Nanobody mutations against a Nocardia MORN repeat protein

The target is a MORN repeat protein from Nocardia, possibly a single domain of it: MTGSEPIDVDDPDADMSNEYSQMFYRGERYTGEAVERGTDGTIIGLWTFVDGFEEGPSKSWYPDGAPKHTGMVARNRPVGEWREWYPDGRLQEVSVFDGPGKLVSRKKWDENGVLIDEIPRTGQPDAAGGAGEQGV

The starting nanobody, numbered sequentially along its chain: QVQLVESGGGLVQPGRSLRLSCAASGYDISTQLVAWYRQAPGKQRELVASIIYGGRISYADSVKGRFTISRDNGKNTVYLQMNSLKPEDTAVYYCNVVYDNYWGQGTQVTVSS

Co-folded model of the target and the binder:
Amino acid sequence: MTGSEPIDVDDPDADMSNEYSQMFYRGERYTGEAVERGTDGTIIGLWTFVDGFEEGPSKSWYPDGAPKHTGMVARNRPVGEWREWYPDGRLQEVSVFDGPGKLVSRKKWDENGVLIDEIPRTGQPDAAGGAGEQGV
Amino acid sequence: QVQLVESGGGLVQPGRSLRLSCAASGYDISTQLVAWYRQAPGKQRELVASIIYGGRISYADSVKGRFTISRDNGKNTVYLQMNSLKPEDTAVYYCNVVYDNYWGQGTQVTVSS
């Protein structure tokens, strides 16, 4: 059968205060979903655990229900495509991971849609060998 | 060579604030699971707060609502804003890149009247 209802991250029986940020529920490694709620009880975050480690979908929302982030996790590390949005629905960041935790590309925009960061970076000064040459 | 350098600790009175910084060199921490730990004399090291790529943040119950973890990717730095400090927050605070097991040397926070 499917597991059980999601636990609340603020549940007094939920404990992530260990060295690898593993979720324990009632003293055992947790498998299942956990939710974060805003002050009005609205779900604002959803995280997925397997054997105490974050594994699977990761999502959050602004209080009005607009998406804030989406992504996938493998054993506490990001994988695949991650997206974040501003409250008005404009894209804030897109990052792509090739294998757990290995960033391949990232783009970030400000609230006006202007690109403010990019990996692989464009126009960044060449720091080849630290020859003391001045960059831009 | 990877280095993590904590700073911002000090002696403060109860109810005051401090902001700790963990600045990295030789390693990009903006894509990593970064955690703040603390250790008081005679106690086990405990997780205080963590931040992962994509913004998931976790706090120990004892600091929730008072401490805020954040990062500045342009400065390759993770912060811990500590408000409403209490004597029981006295400890050495360490930052840690969890899966690559990099640690700073720590910064002392002492909350005392």
């Amino acid at each position: 059968m499917t597991g059980s209802e999601p636990i609340d991250v603020d549940d007094p029986d939920a404990d992530m205060s260990n060295e690898y940020s593993q979720m324990f529920y009632r003293g055992e490694r947790y498998t299942g979903e956990a939710v974060e709620r805003g002050t009005d009880g609205t779900i604002i975050g959803l995280w997925t655990f397997v054997d105490g480690f974050e594994e699977g979908p990761s999502k959050s929302w602004y209080p009005d229900g607009a998406p804030k982030h989406t992504g996938m996790v493998a054993r506490n590390r990001p994988v695949g495509e991650w997206r974040e949005w501003y409250p008005d629905g404009r894209l804030q960041e897109v990052s792509v991971f090739d294998g757990p935790g290995k960033l391949v590309s990232r783009k970030k925009w400000d609230e006006n849609g202007v690109l403010i960061d990019e990996i692989p970076r464009t126009g960044q000064p060449d720091a080849a060998g630290g020859a003391g040459e001045q960059g831009v | 060579q990877v280095q993590l350098v904590e700073s911002g600790g000090g002696l403060v009175q109860p109810g005051r604030s401090l902001r700790l910084s963990c600045a990295a060199s030789g390693y990009d921490i903006s894509t990593q699971l970064v955690a703040w730990y603390r250790q008081a004399p005679g106690k086990q090291r405990e997780l205080v707060a963590s931040i992962i790529y994509g913004g998931r943040i976790s706090y120990a119950d004892s600091v929730k609502g008072r401490f805020t973890i954040s990062r500045d990717n342009g400065k390759n730095t993770v912060y811990l804003q500590m408000n409403s400090l209490k004597p029981e927050d006295t400890a050495v605070y360490y930052c840690n890149v969890v899966y690559d097991n990099y640690w700073g040397q720590g910064t002392q926070v002492t909350v005392s009247s």

All structures and outcomes here are computed, and none comes from an experiment.

1. What do V98L and Y99F do in the binder's CDR3?

Result: The candidate ranks about the same as the start, which is kept. L98 rests against target Y20 just as valine does. F99 still lies against target R77, but the hydrogen bonds to target N76 and R77 are gone, at no apparent net cost.

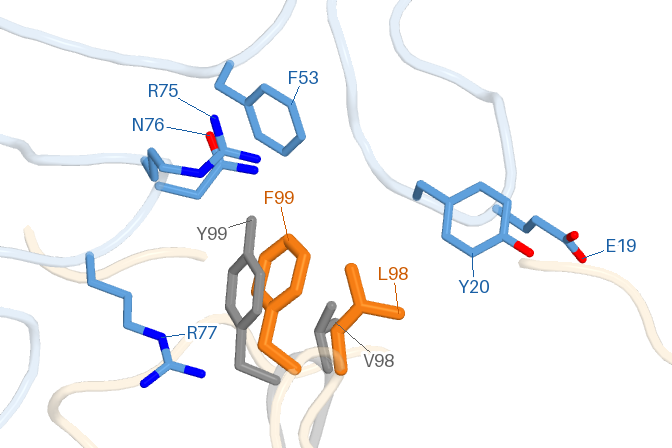
V98L and Y99F near target Y20, N76 and R77, with old side chains gray, new ones orange and target residues blue. Only one of the repeated predictions is pictured each time, with dashes for its possible hydrogen bonds; the description keeps to bonds found in a majority of the models.

2. How does the binder fare with L33Q in CDR1 and S58N in CDR2?

Result: Predicted affinity is higher, and this becomes the best design so far. L33 has no lasting contact, whereas the Q33 amide hydrogen-bonds to target S21. N58 turns a glancing contact with target M16 into a hydrogen bond to its backbone. Either polar link to this loop could explain the gain.

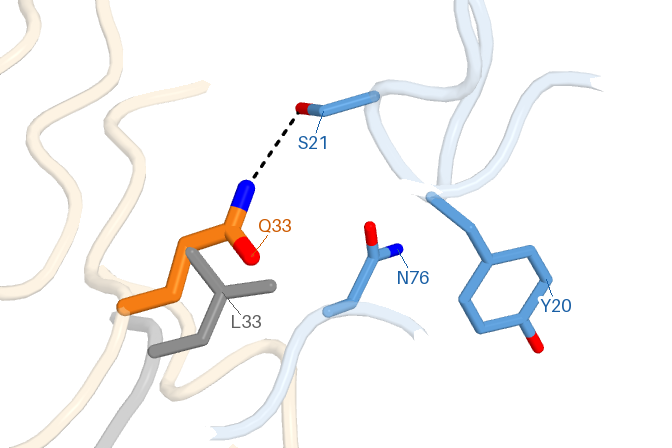
L33Q beside target Y20, S21 and N76.

3. What follows from S30T in CDR1 with I57K and N58S in CDR2?

Result: The candidate ranks far higher, and all three mutations are carried forward. T30 keeps the hydrogen bond to target R106, and K57 only brushes target M16. S58 keeps the bond to the M16 backbone, packs against that residue and bonds to target S21. Binder Q33 and R56 also gain contacts along target E19 to S21. A closer fit to this loop may be responsible, but no single mutation can be credited.

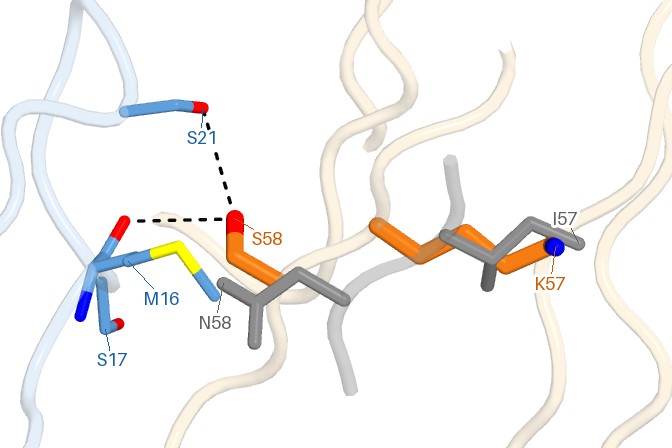
N58S and I57K with target M16, S17 and S21.

4. What happens with Y99R in CDR3?

Result: It is expected to hurt and is dropped. Arginine still lies against target Y20 and R77, but loses tyrosine's hydrogen bond to target N76 and brings a positive charge close to R77. Repulsion is a likely cause. Binder I52 also loses contact with target N76.

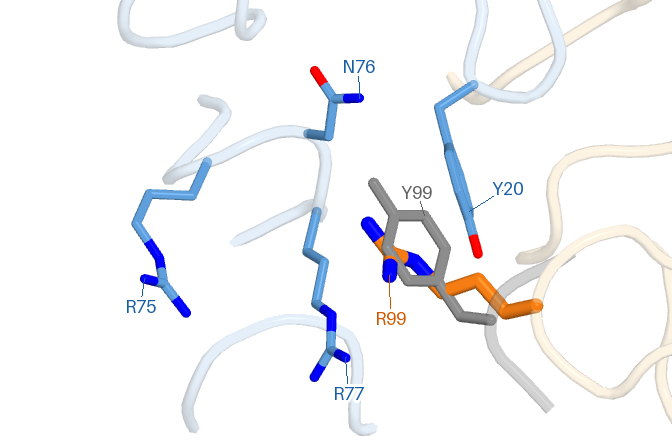
Y99R among target Y20, R75, N76 and R77.

5. What is the effect of shortening a CDR2 side chain with I52V?

Result: It is predicted to strengthen binding and joins the best design so far. Isoleucine packs against target N76, while valine only grazes target E54. Binder Y53 gains contact with target H69, though binder Q33 and R56 lose hydrogen bonds to the target's E19 backbone and N76, respectively. The smaller residue may let its neighbor settle better, but the contacts leave this uncertain.

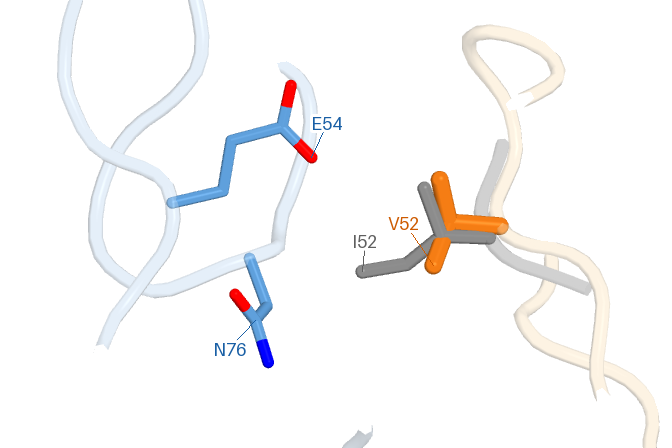
I52V with target E54 and N76.

6. How do T30S in CDR1 and Y53F and S58N in CDR2 compare?

Result: The candidate ranks lower and is set aside. Positions 30 and 58 keep their contacts. F53 still sits against target P78, W82 and F97, but loses contact with target H69 and has no hydroxyl to bond to target E93. That makes position 53 the likeliest cause.

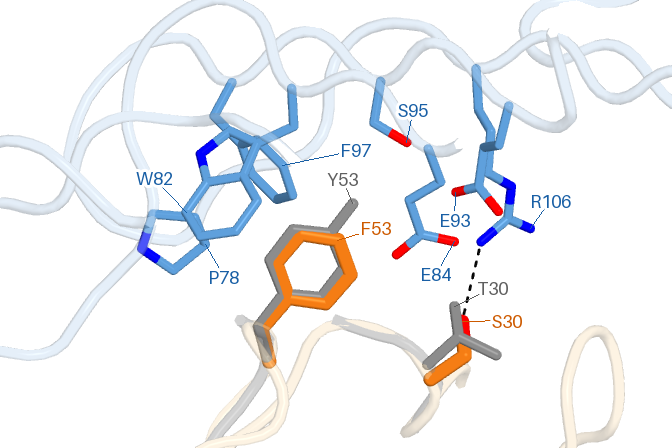
Y53F and T30S near target W82, E93, F97 and R106.

7. What about two histidines in CDR2, V52H and Y53H?

Result: Predicted affinity is much lower, so neither stays. H52 gains a hydrogen bond to target E54, but the smaller, more polar ring at 53 no longer reaches target H69, E93 or F97. Binder L47, S50 and R56 also lose contacts with target S17 and S21, suggesting a disturbance beyond the mutated site.

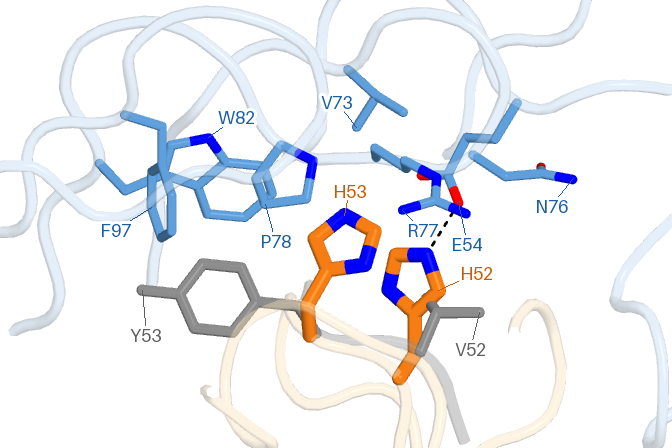
V52H and Y53H near target E54, P78, W82 and F97.

8. What comes of Y53F in CDR2 with Y99A in CDR3?

Result: The pair is expected to hurt and is discarded. F53 again gives up target H69 and E93, while alanine is too short to replace Y99 against target Y20 and R77. Either loss could matter.

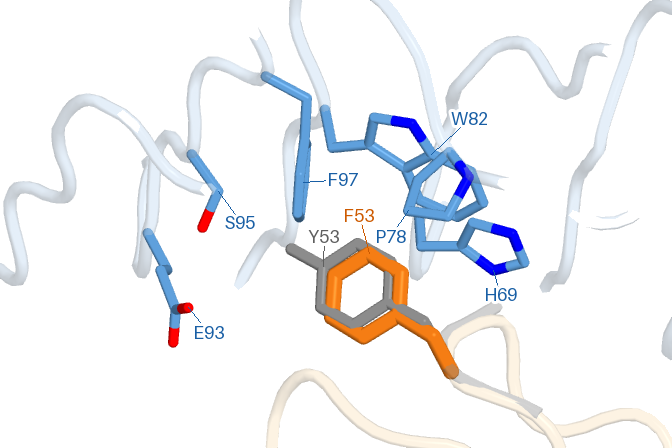
Y53F with target H69, W82, E93 and F97.

9. What do T31A in CDR1 and S58N in CDR2 do together?

Result: By the model, this candidate is far less likely to bind and is not kept. T31 packs against target F97 and L103, whereas alanine only skims target R106. N58 retains serine's contacts, so suspicion falls on the lost hydrophobic packing at 31. Binder Y53 also leaves target H69.

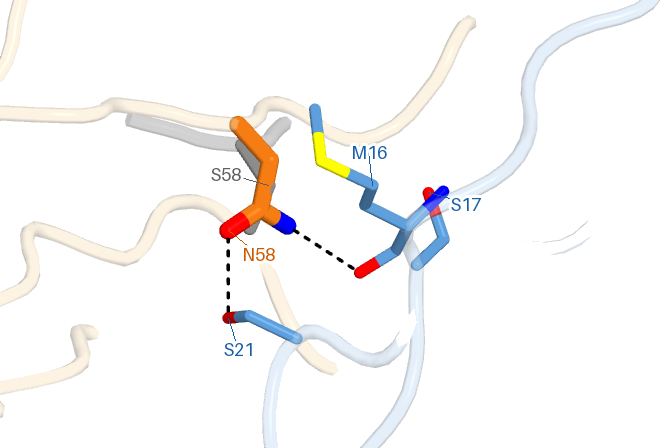
S58N beside target M16, S17 and S21.

10. How does CDR2 respond to Y53N and R56H?

Result: The candidate ranks far lower and is dropped. N53 keeps only target P78 and W82. R56 lies along target M16, W47 and F49, forms a salt bridge with target E54 and bonds to the target's S21 backbone. Shorter, mostly uncharged H56 touches just target V9 and W47. The binder shifts position, perhaps because both anchors are disrupted.

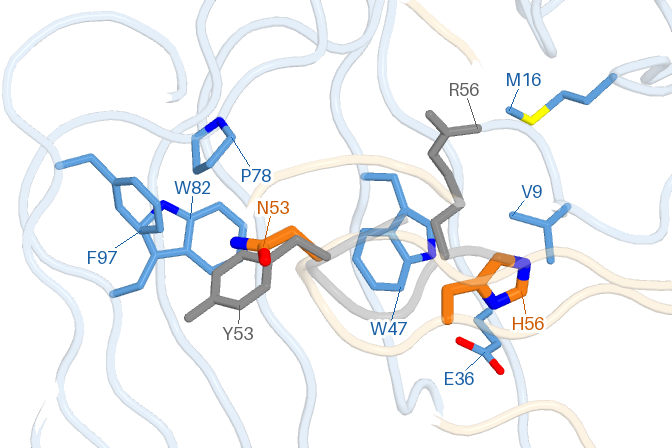
Y53N and R56H near target V9, W47, P78 and W82.

11. What about Q33M in CDR1 with G54F and R56S in CDR2?

Result: They are predicted to weaken binding greatly, and none is retained. The model cannot place this binder reliably, so its contacts are unknown. Plausibly, methionine forfeits the bond to target S21, serine forfeits the salt bridge to target E54, and phenylalanine crowds the space near target W47, H69 and W82.

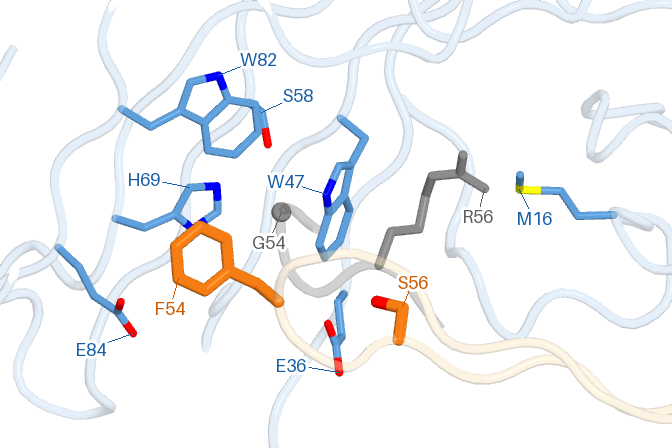
R56S and G54F near target W47, H69 and W82.

12. What does Y99F do on its own in CDR3?

Result: Predicted affinity is essentially unchanged, and tyrosine stays. Phenylalanine keeps the packing against target Y20 and R77 and adds target N76, to which binder Q33 and R56 now hydrogen-bond. Unlike the E93-bonding hydroxyl of binder Y53, this one appears dispensable.

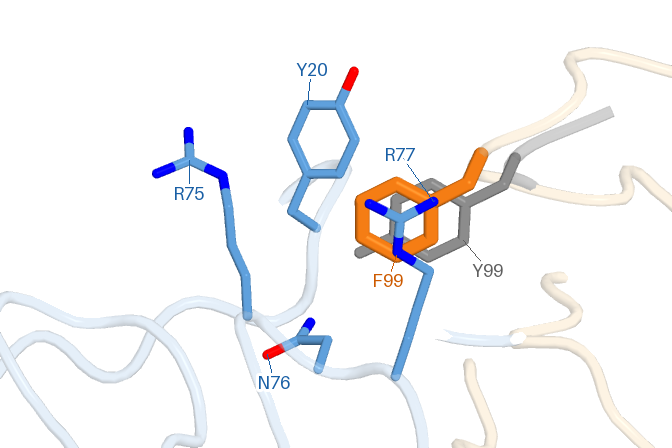
Y99F among target Y20, R75, N76 and R77.

13. What follows from R56M and K57R in CDR2?

Result: The pair is expected to hurt badly and is set aside. M56 preserves much of arginine's packing but loses the polar links to target E54 and S21. In the best design so far, K57 forms a salt bridge with target E36; R57, though also positive, finds no stable partner. Binder Y53 loses target H69 and E93 too. Packing alone seems unable to replace these interactions.

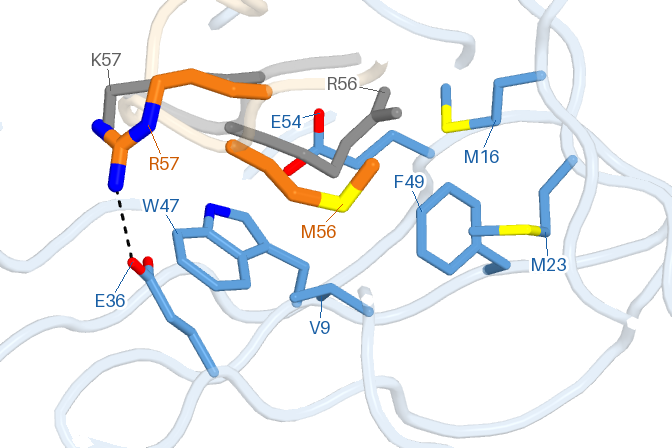
R56M and K57R near target E36, W47, F49 and E54.

14. How do T31W in CDR1 and V52A in CDR2 fare?

Result: The candidate ranks lower and is not kept. Tryptophan extends threonine's contact with target F97 and L103 to target E93, S95 and R106, while A52 loses valine's faint touch on target E54. Binder Y53 parts from target H69 and E93, so the bulky ring may be displacing it.

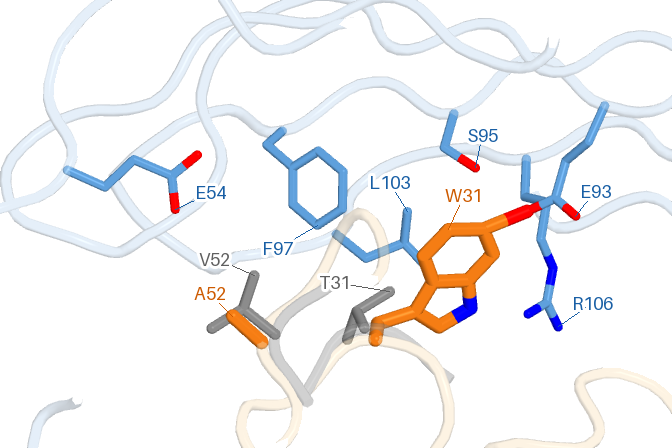
T31W and V52A near target E54, E93, F97 and L103.

15. What happens with T31N in CDR1 plus G55N and S58I in CDR2?

Result: Predicted affinity is far lower, and all three are dropped. Polar N31 leaves target F97 and L103, and N55 loses glycine's light contact with target E36 and W47. I58 still packs against target M16, but its side chain cannot hydrogen-bond. The binder shifts, and its S50 and R56 also let go of target S21. The blame cannot be divided.

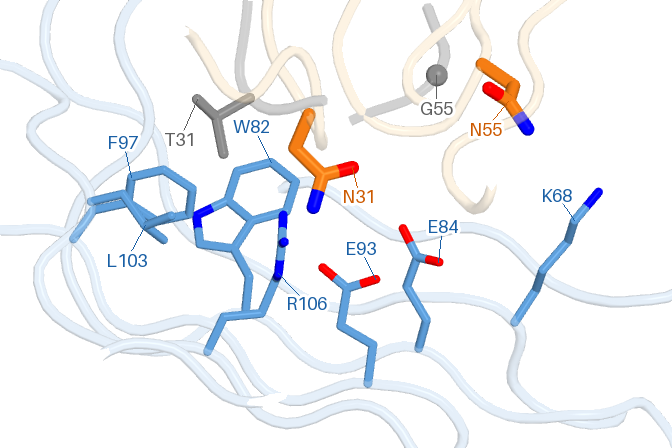
T31N and G55N near target E84, E93, F97 and L103.

16. What do two arginines in CDR2, G54R and Y59R, bring?

Result: They are predicted to weaken binding sharply and are discarded. Position 59 just grazes target S17 either way. Unlike glycine, R54 packs against target W82 and forms salt bridges with target E84 and E93, but binder Y53 loses target H69 and E93. The new charge pairs may come at tyrosine's expense.

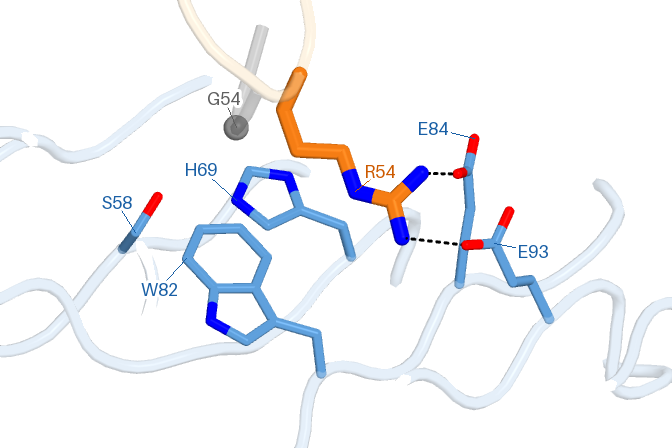
G54R with target H69, W82, E84 and E93.

17. What is the effect of Q33L in CDR1 with K57T and S58N in CDR2?

Result: The candidate ranks much lower and is not kept. L33 still packs against target Y20 and N58 still holds target M16, but neither bonds to target S21. Short, neutral T57 loses the salt bridge with target E36. These polar losses probably add up.

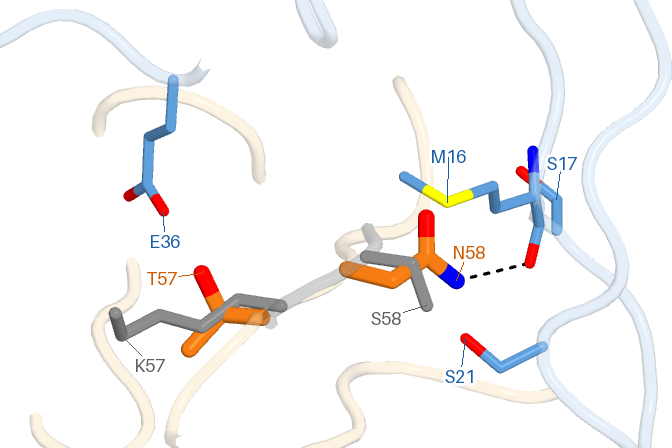
S58N and K57T near target M16, S21 and E36.

The best design overall is candidate 5, which carries S30T, L33Q, I52V and I57K, ranks far above the start and has a confidently predicted interface: QVQLVESGGGLVQPGRSLRLSCAASGYDITTQQVAWYRQAPGKQRELVASIVYGGRKSYADSVKGRFTISRDNGKNTVYLQMNSLKPEDTAVYYCNVVYDNYWGQGTQVTVSS

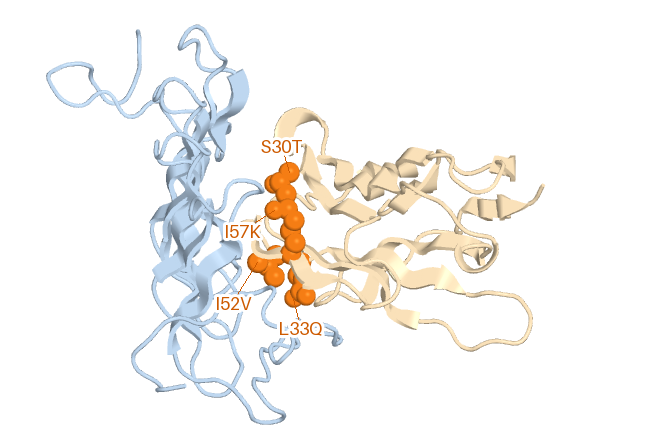
The final complex, with the target pale blue, the binder pale orange and side chains that differ from the start as orange spheres.

What does this target want from a binder?

The predictions favor an interface centered on CDR2, though most positions were changed only in combination. Binder position 53 suits tyrosine, with its ring against target H69, P78, W82 and F97 and its hydroxyl bonded to target E93. Arginine at 56 and lysine at 57 supply positive charges for target E54 and E36. Valine is preferred to isoleucine at 52.

The target loop from M16 to S21 appears to reward hydrogen bonding, supplied by binder Q33, S50 and S58. In CDR1, compact T31 fits target F97 and L103, while binder D28 and T30 engage target R106. At binder position 99, tyrosine or phenylalanine serves against target Y20 and R77.

The predictions argue against a positive charge near target R77, bulky residues at binder positions 31 and 54, and giving up the salt bridges at 56 and 57. Candidates that add contacts while loosening binder Y53 consistently rank lower.